Side-chain replacements in a minibinder against a DinB family protein

The target was a DinB family protein from Saprospirales, possibly just one domain of it: MNNPYLQGLIRRIEKVSQEAEDTFGNLSNEQLNWKLNHEKWSIGECLDHLIVSNATYFPQFEQMTHGAKRKTLWESLPGWPQLCGYMLLQTITPEPRHKLSAPAVFIPQRSEVPPTIVVEFIAHNQLFIKYLREIDAIDHRRTIMTSPANSIITYSLYDACHILTNHEERHLRQAKRVMELEEFPLFKE

The starting minibinder had this sequence: MTKKEFFERALEILLDALRKAKESGDDDGAEAILDMIDLFQYLMAKKNYGDEEAFERFRRRLRRL

Predicted structure:
Amino acid sequence: MNNPYLQGLIRRIEKVSQEAEDTFGNLSNEQLNWKLNHEKWSIGECLDHLIVSNATYFPQFEQMTHGAKRKTLWESLPGWPQLCGYMLLQTITPEPRHKLSAPAVFIPQRSEVPPTIVVEFIAHNQLFIKYLREIDAIDHRRTIMTSPANSIITYSLYDACHILTNHEERHLRQAKRVMELEEFPLFKE
Amino acid sequence: MTKKEFFERALEILLDALRKAKESGDDDGAEAILDMIDLFQYLMAKKNYGDEEAFERFRRRLRRL
């Protein structure tokens, strides 16, 4: 492996998949779509959000592995990608200490997720791991990419991989906290 | 690099990015950078990295752009 740090991130993503299966795999469709109120996310919405947001990175990963990526102005601005990466890593943690909203572009795309959402998420994580293995061919610290959420926000591929992995763990924990609510229906098919 | 040096260097990077956006006529980009400046101030205050006097000088420079 050209970028050995990826092995640790892949293991973290595999652990997210295993925890999602163990915790949510036997939940009913009603439990997966249950919400405390219309402003809170259900378990299914957390998983759908991860599928949607992670998938927005795949086109740029493909471009980078084929040598077709052209640097943008913002990717070339001295210090800017490093500052963006730093700031995002401070806000996207598995256990956040502050409440900064995610960009609205990452709102879950489905109002009700199918009963297969857990299987879909696990399959998505296998695809994500496949992309992580393919980008191992390039230099992750020197390669700069653009956030799919905002064209001026840039960071190294190294920082991007950490951001995405932290983001998976953050929303897994958010989904698990839904089950901890007293209102959560524990005995429904 | 000390916390003070990081804070001051990051402010210069933010100001340079805003200048670039304004010089290119990228109004949406400039607005996004102003949002990042606000986020940066919040993060540095939470970490006690911030120097209020240095940030006030930065705000004065920001108004002139």

All the structures and outcomes here were predicted by computer, and none was measured in an experiment.

The first candidate carried the replacement L14I in the binder's first helix, where L14 lay against the target's L83. It was predicted to weaken binding. I14 still touched L83, so the contacts alone did not explain the loss. Isoleucine branches closer to the backbone than leucine does, and that shape may have fitted less comfortably.

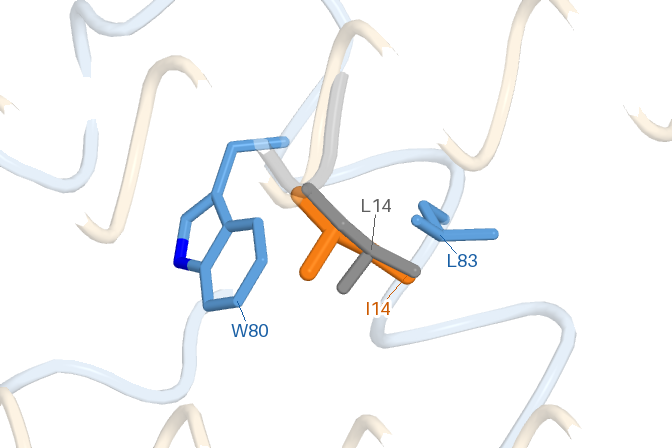
L14I beside target W80 and L83, with the old side chain in gray, the new one in orange and the target's residues in blue. These views use one predicted model apiece and draw its polar contacts as dashes; only those that persist from model to model count as bonds in the text.

Next came Y42Q in the binder's second helix, where Y42 rested on H98 in a target loop. Predicted binding weakened sharply. Q42 found no lasting partner, which suggested that the ring's contact with the loop mattered in the starting design.

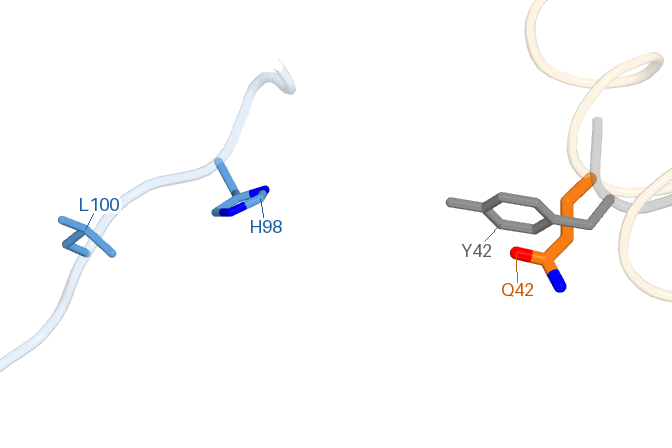
Y42Q with target H98 and L100.

One turn back along that helix, L39 touched the target's M87, T91 and L100, and the replacement was L39F. This candidate was predicted to bind far more weakly. It could not be placed reliably on the target, so any explanation is tentative, but a large, greasy ring may have been awkward among those neighbors.

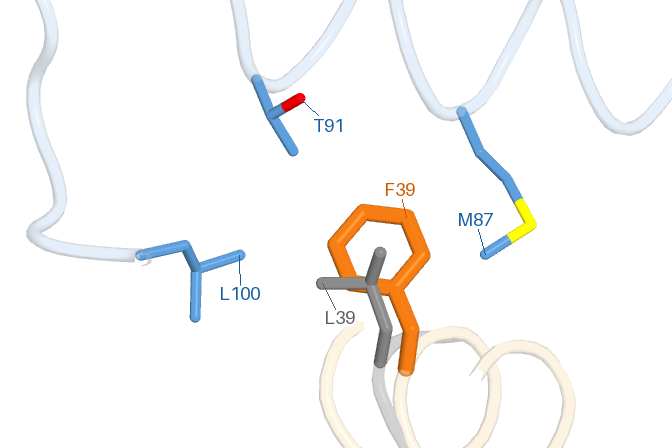
L39F overlaid on the earlier design's pose, with target M87, T91 and L100.

I13F changed a residue in the first helix that nestled against the target's G79, W80 and L83. The prediction was much weaker binding, and the binder's placement became uncertain. Glycine has no side chain and lets a partner approach the backbone closely, so there may have been little room for a ring.

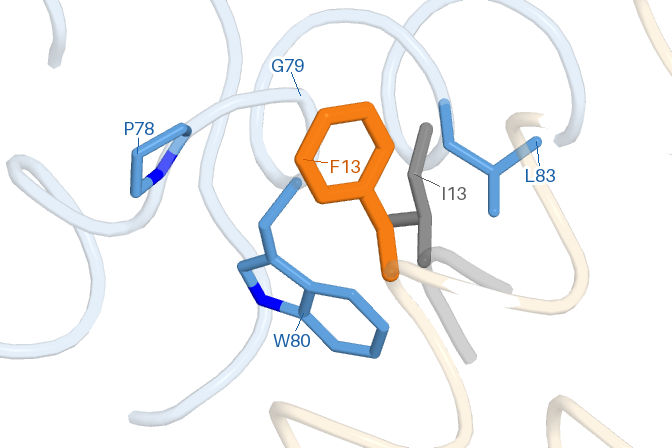
I13F overlaid on the earlier design's pose, with target P78, G79, W80 and L83.

The same isoleucine, with the same partners, was then changed by I13M. This was predicted to weaken binding, though less than phenylalanine had. M13 kept G79 and L83 but lost W80, and the binder's A21 came away from the target's W74. A long, flexible chain apparently could not reproduce the fit of a compact, branched one.

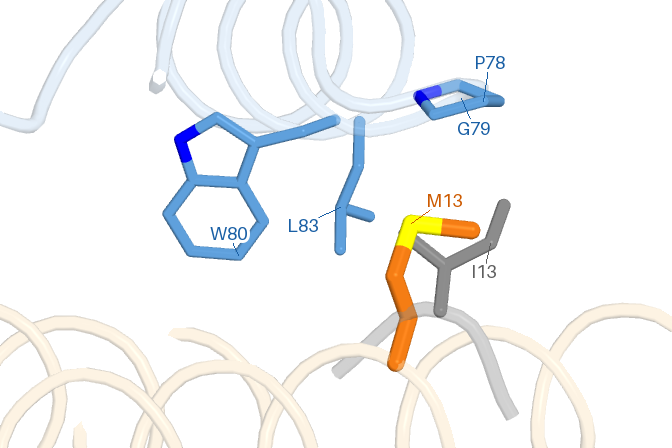
I13M with target P78, G79, W80 and L83.

The next candidate combined A10G and L43N. The binder's A10 had sat against the target's L83, and its L43 against M87, Q90 and T91. Together, the replacements were predicted to weaken binding. The binder shifted, G10 only grazed L83, and N43 only brushed Q90. Both changes removed nonpolar surface, and glycine also tends to loosen a helix, so either could have been responsible.

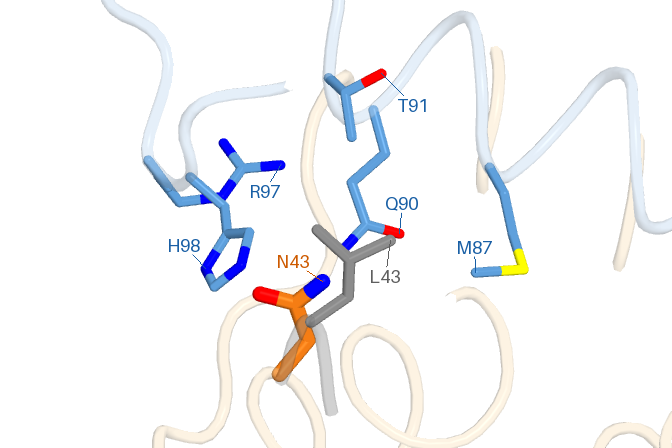
L43N with target M87, Q90, T91, R97 and H98.

L43I, made alone, changed that same leucine against the target's M87, Q90 and T91. It was predicted to strengthen binding, and this candidate became the best design so far. I43 kept the same partners, so the gain may have come from a subtly closer fit. Notice that the identical swap had been unfavorable at position 14: the value of a side chain's shape depended on its surroundings.

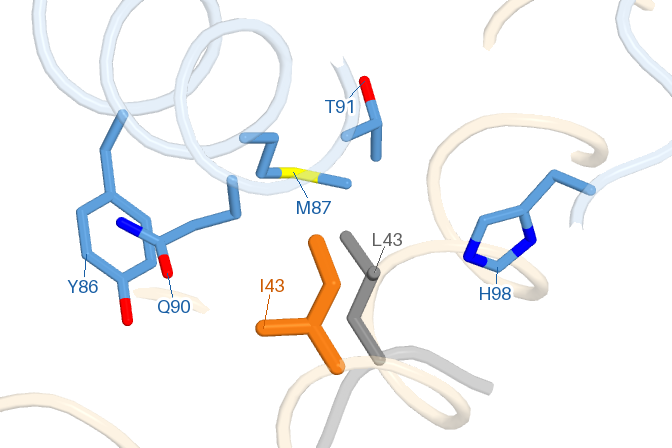
L43I with target Y86, M87, Q90, T91 and H98.

With I43 in place, I13W returned to the binder residue facing the target's G79, W80 and L83. Binding was predicted to weaken greatly, and no dependable arrangement of the complex emerged. Both rings tried here had now fared worse than methionine, and methionine worse than isoleucine, as might be expected of a tight space.

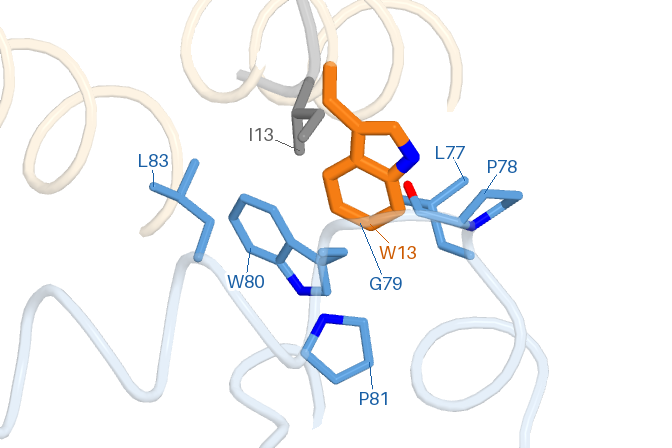
I13W overlaid on the earlier design's pose, with target L77, P78, G79, W80, P81 and L83.

E56A lay in the binder's third helix, where E56 had no sustained contact with the target. The replacement was predicted to strengthen binding, so it joined I43 in the best design so far. A56 had no steady partner either, leaving the contacts unable to explain the gain. Alanine favors helices and the change removed a negative charge, so an indirect effect was possible.

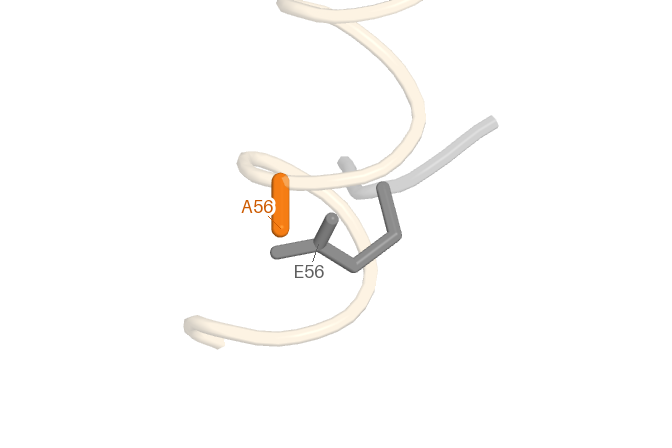
E56A, with no target residue close enough to be drawn.

In the second helix, M44 just reached the target's Y86, and the following candidate carried M44F. Much weaker binding was predicted. F44 made no consistent contact with the target. Losing so light a touch hardly accounted for the size of the effect, and the ring may instead have disturbed the packing of the binder's own helices.

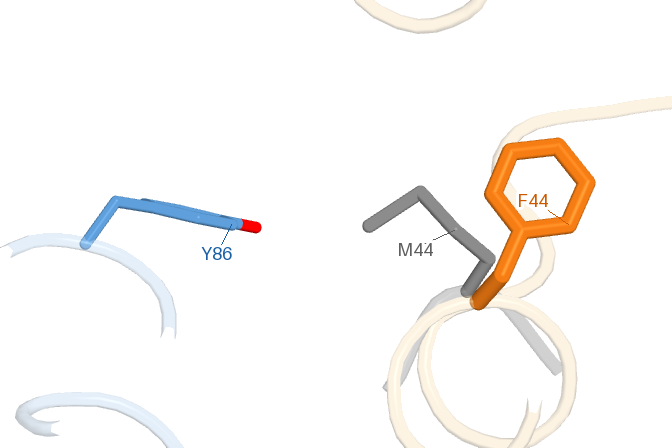
M44F with target Y86.

K20F and A32T were then made together. K20, in the first helix, had leaned on the target's L77, while A32, in the second, had only skimmed N150 and I152. The pair was predicted to strengthen binding, and both were carried into the best design so far. F20 settled against L73 and W74. T32 formed a hydrogen bond to N150 and pressed against I152 and I153, although the binder's Y42 lost its contact with H98.

Both replacements made chemical sense. Phenylalanine put an uncharged, nonpolar surface on a greasy patch, and threonine offered a hydroxyl to the asparagine and a methyl to the isoleucines. Since neither was made alone, the gain could not be assigned to one of them.

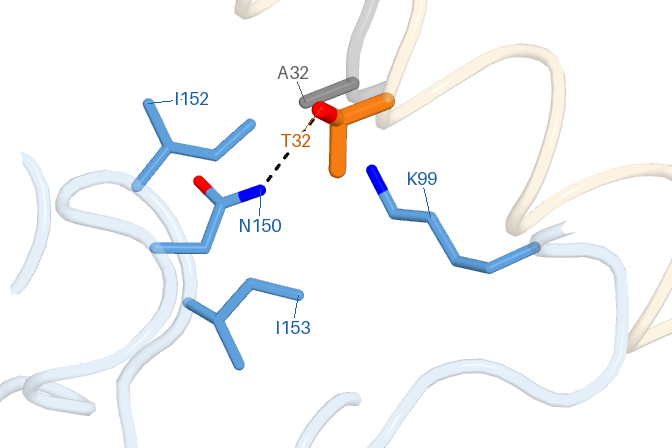
A32T with target K99, N150, I152 and I153.

Another candidate paired Y42R with I43M. By now the binder's Y42 rested on the target's R97, and I43 on M87 and Q90. Predicted binding was essentially unchanged, and neither replacement was kept. M43 held the same partners, while R42 had no stable one, perhaps because its positive charge was unwelcome near R97. Elsewhere, the binder's T32 lost I153 and its M36 lost C84. Those contacts seemed dispensable here, though one replacement could have masked the other's effect.

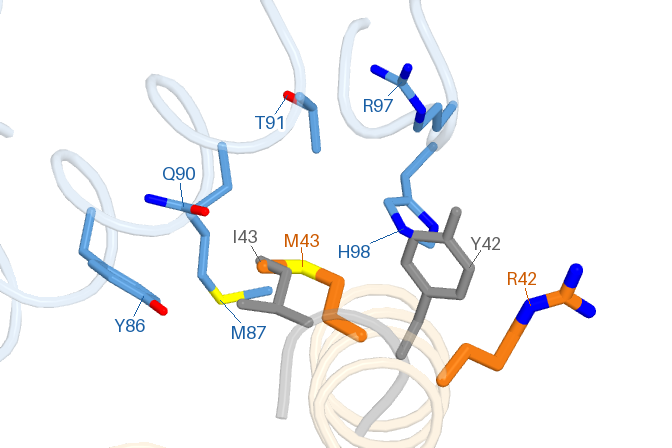
I43M and Y42R with target Y86, M87, Q90, T91, R97 and H98.

L39H changed the binder leucine that now touched the target's M87, T91 and H98. It was predicted to leave binding about the same and was not adopted. H39 kept M87 but otherwise turned to T93 and P94. The binder's E31 gained a salt bridge with the target's K99, and its K46 met I92, while T32 again lost I153 and M36 lost C84. Gains and losses may have balanced. Histidine is smaller and more polar than phenylalanine, which might explain why this ring was tolerated, although the two were tried in different versions of the binder.

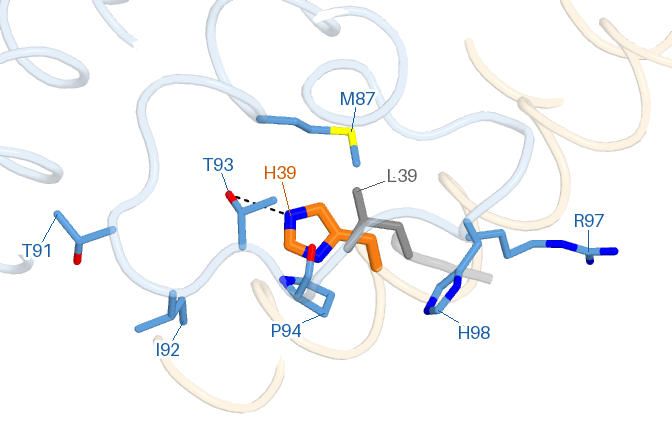
L39H with target M87, T91, I92, T93, P94, R97 and H98.

F20T replaced the binder's ring against the target's L73 and W74. The prediction showed no real change in binding, and F20 stayed. T20 reached the same residues, so an aromatic side chain did not seem necessary on this patch. A small, uncharged one with some nonpolar surface apparently served as well.

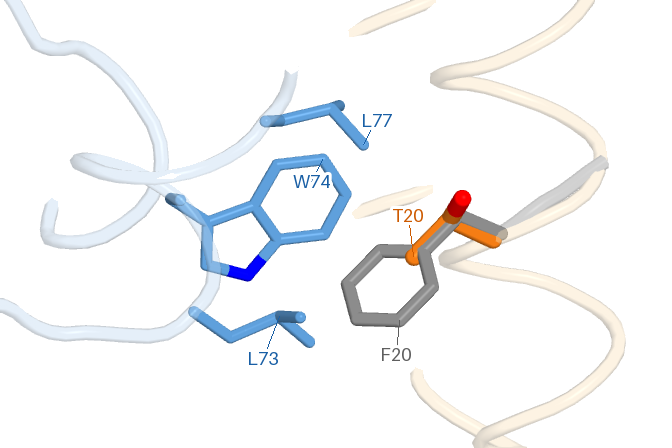
F20T with target L73, W74 and L77.

M36, in the middle of the second helix, lay across the target's W80, C84 and M87, and the replacement was M36I. Binding was predicted to hold about level, so methionine was retained. The shorter I36 kept W80 and M87 but not C84, and the binder's T32 lost both its hydrogen bond to N150 and its contact with I153. This suggested that covering W80 and M87 mattered more, and it cautioned against crediting the earlier gain to that hydrogen bond alone.

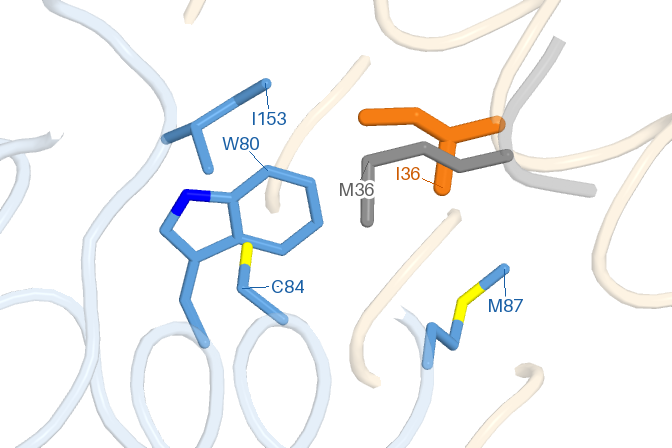
M36I with target W80, C84, M87 and I153.

A10E and L14V together changed neighboring turns of the first helix, both of which had touched the target's L83. This candidate was predicted to weaken binding. E10 still lay against L83, but V14 made only faint contact with W80 and L83. A charge beside a greasy residue could have been costly, and so could the shorter reach of valine. The latter would agree with L14I, but the effects were not separated.

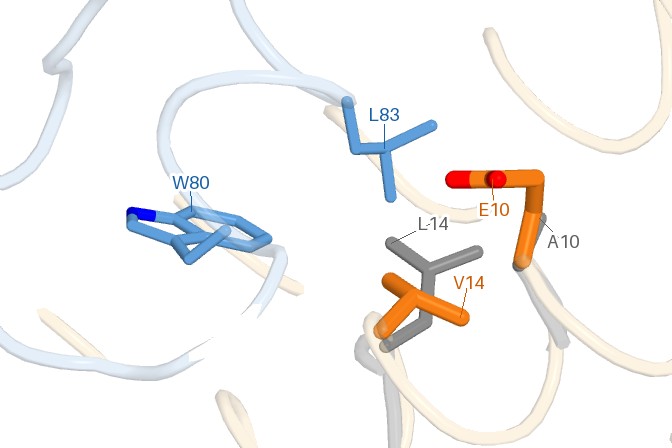
L14V and A10E with target W80 and L83.

Y42Q was then made in the best design so far, where the tyrosine rested on the target's R97. Predicted binding hardly moved, and Y42 was kept. Q42 made only glancing contact with H98. The same replacement had been very costly in the starting design, when the tyrosine lay on H98. Perhaps the intervening changes had left the binder less dependent on that ring.

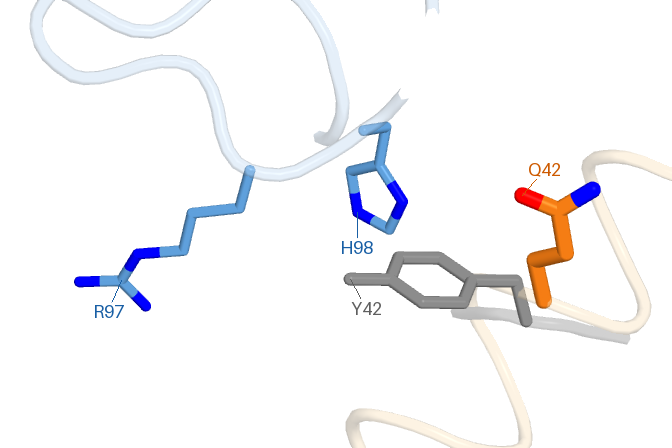
Y42Q with target R97 and H98.

The best design overall carried K20F, A32T, L43I and E56A. It was predicted to bind far more strongly than the starting design, with a confidently modelled interface, and its sequence was: MTKKEFFERALEILLDALRFAKESGDDDGAETILDMIDLFQYIMAKKNYGDEEAFARFRRRLRRL

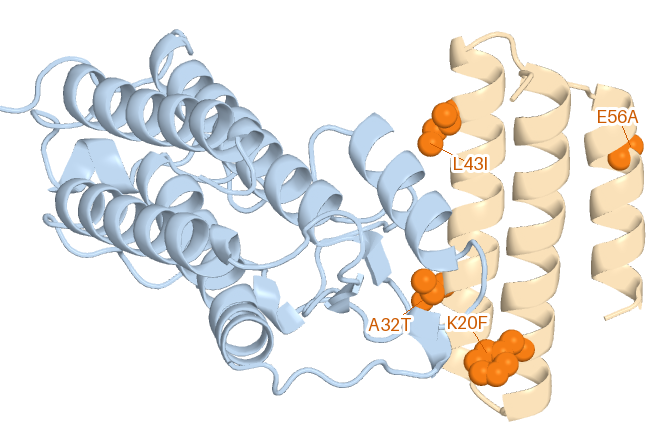
The whole final complex, with the target in pale blue, the binder in pale orange and the side chains that differ from the start as orange spheres.

So what did this target want from a binder? The predictions favored two helices covering a largely nonpolar surface that ran from the target's L73 and W74 through W80 and L83 to Y86 and M87. On the binder's first helix, A10, I13 and L14 gathered around L83, with F6 on Y86, A17 on W80 and A21 on W74. Shape mattered here: isoleucine was preferred at 13 and leucine at 14, and both candidates that gave up A10 fared worse, though each had another change. At 20, phenylalanine or threonine suited L73 and W74.

On the second helix, the predictions favored nonpolar coverage of the target's W80 and M87, supplied by I33, M36, L39, F40 and I43. Position 36 accepted methionine or isoleucine, 39 accepted leucine or histidine, and 43 did better with isoleucine than leucine. Threonine at 32 suited the mixed polar and greasy edge around N150 and I152, without being proven essential. Tyrosine was the safer choice at 42, although it mattered less in the improved binder, and alanine was favored at 56, away from the interface.

What the predictions argued against most strongly was a large aromatic ring at 13, or phenylalanine at 39 or 44. They also gave reason to be wary of shrinking or charging the side chains that faced the target's L83.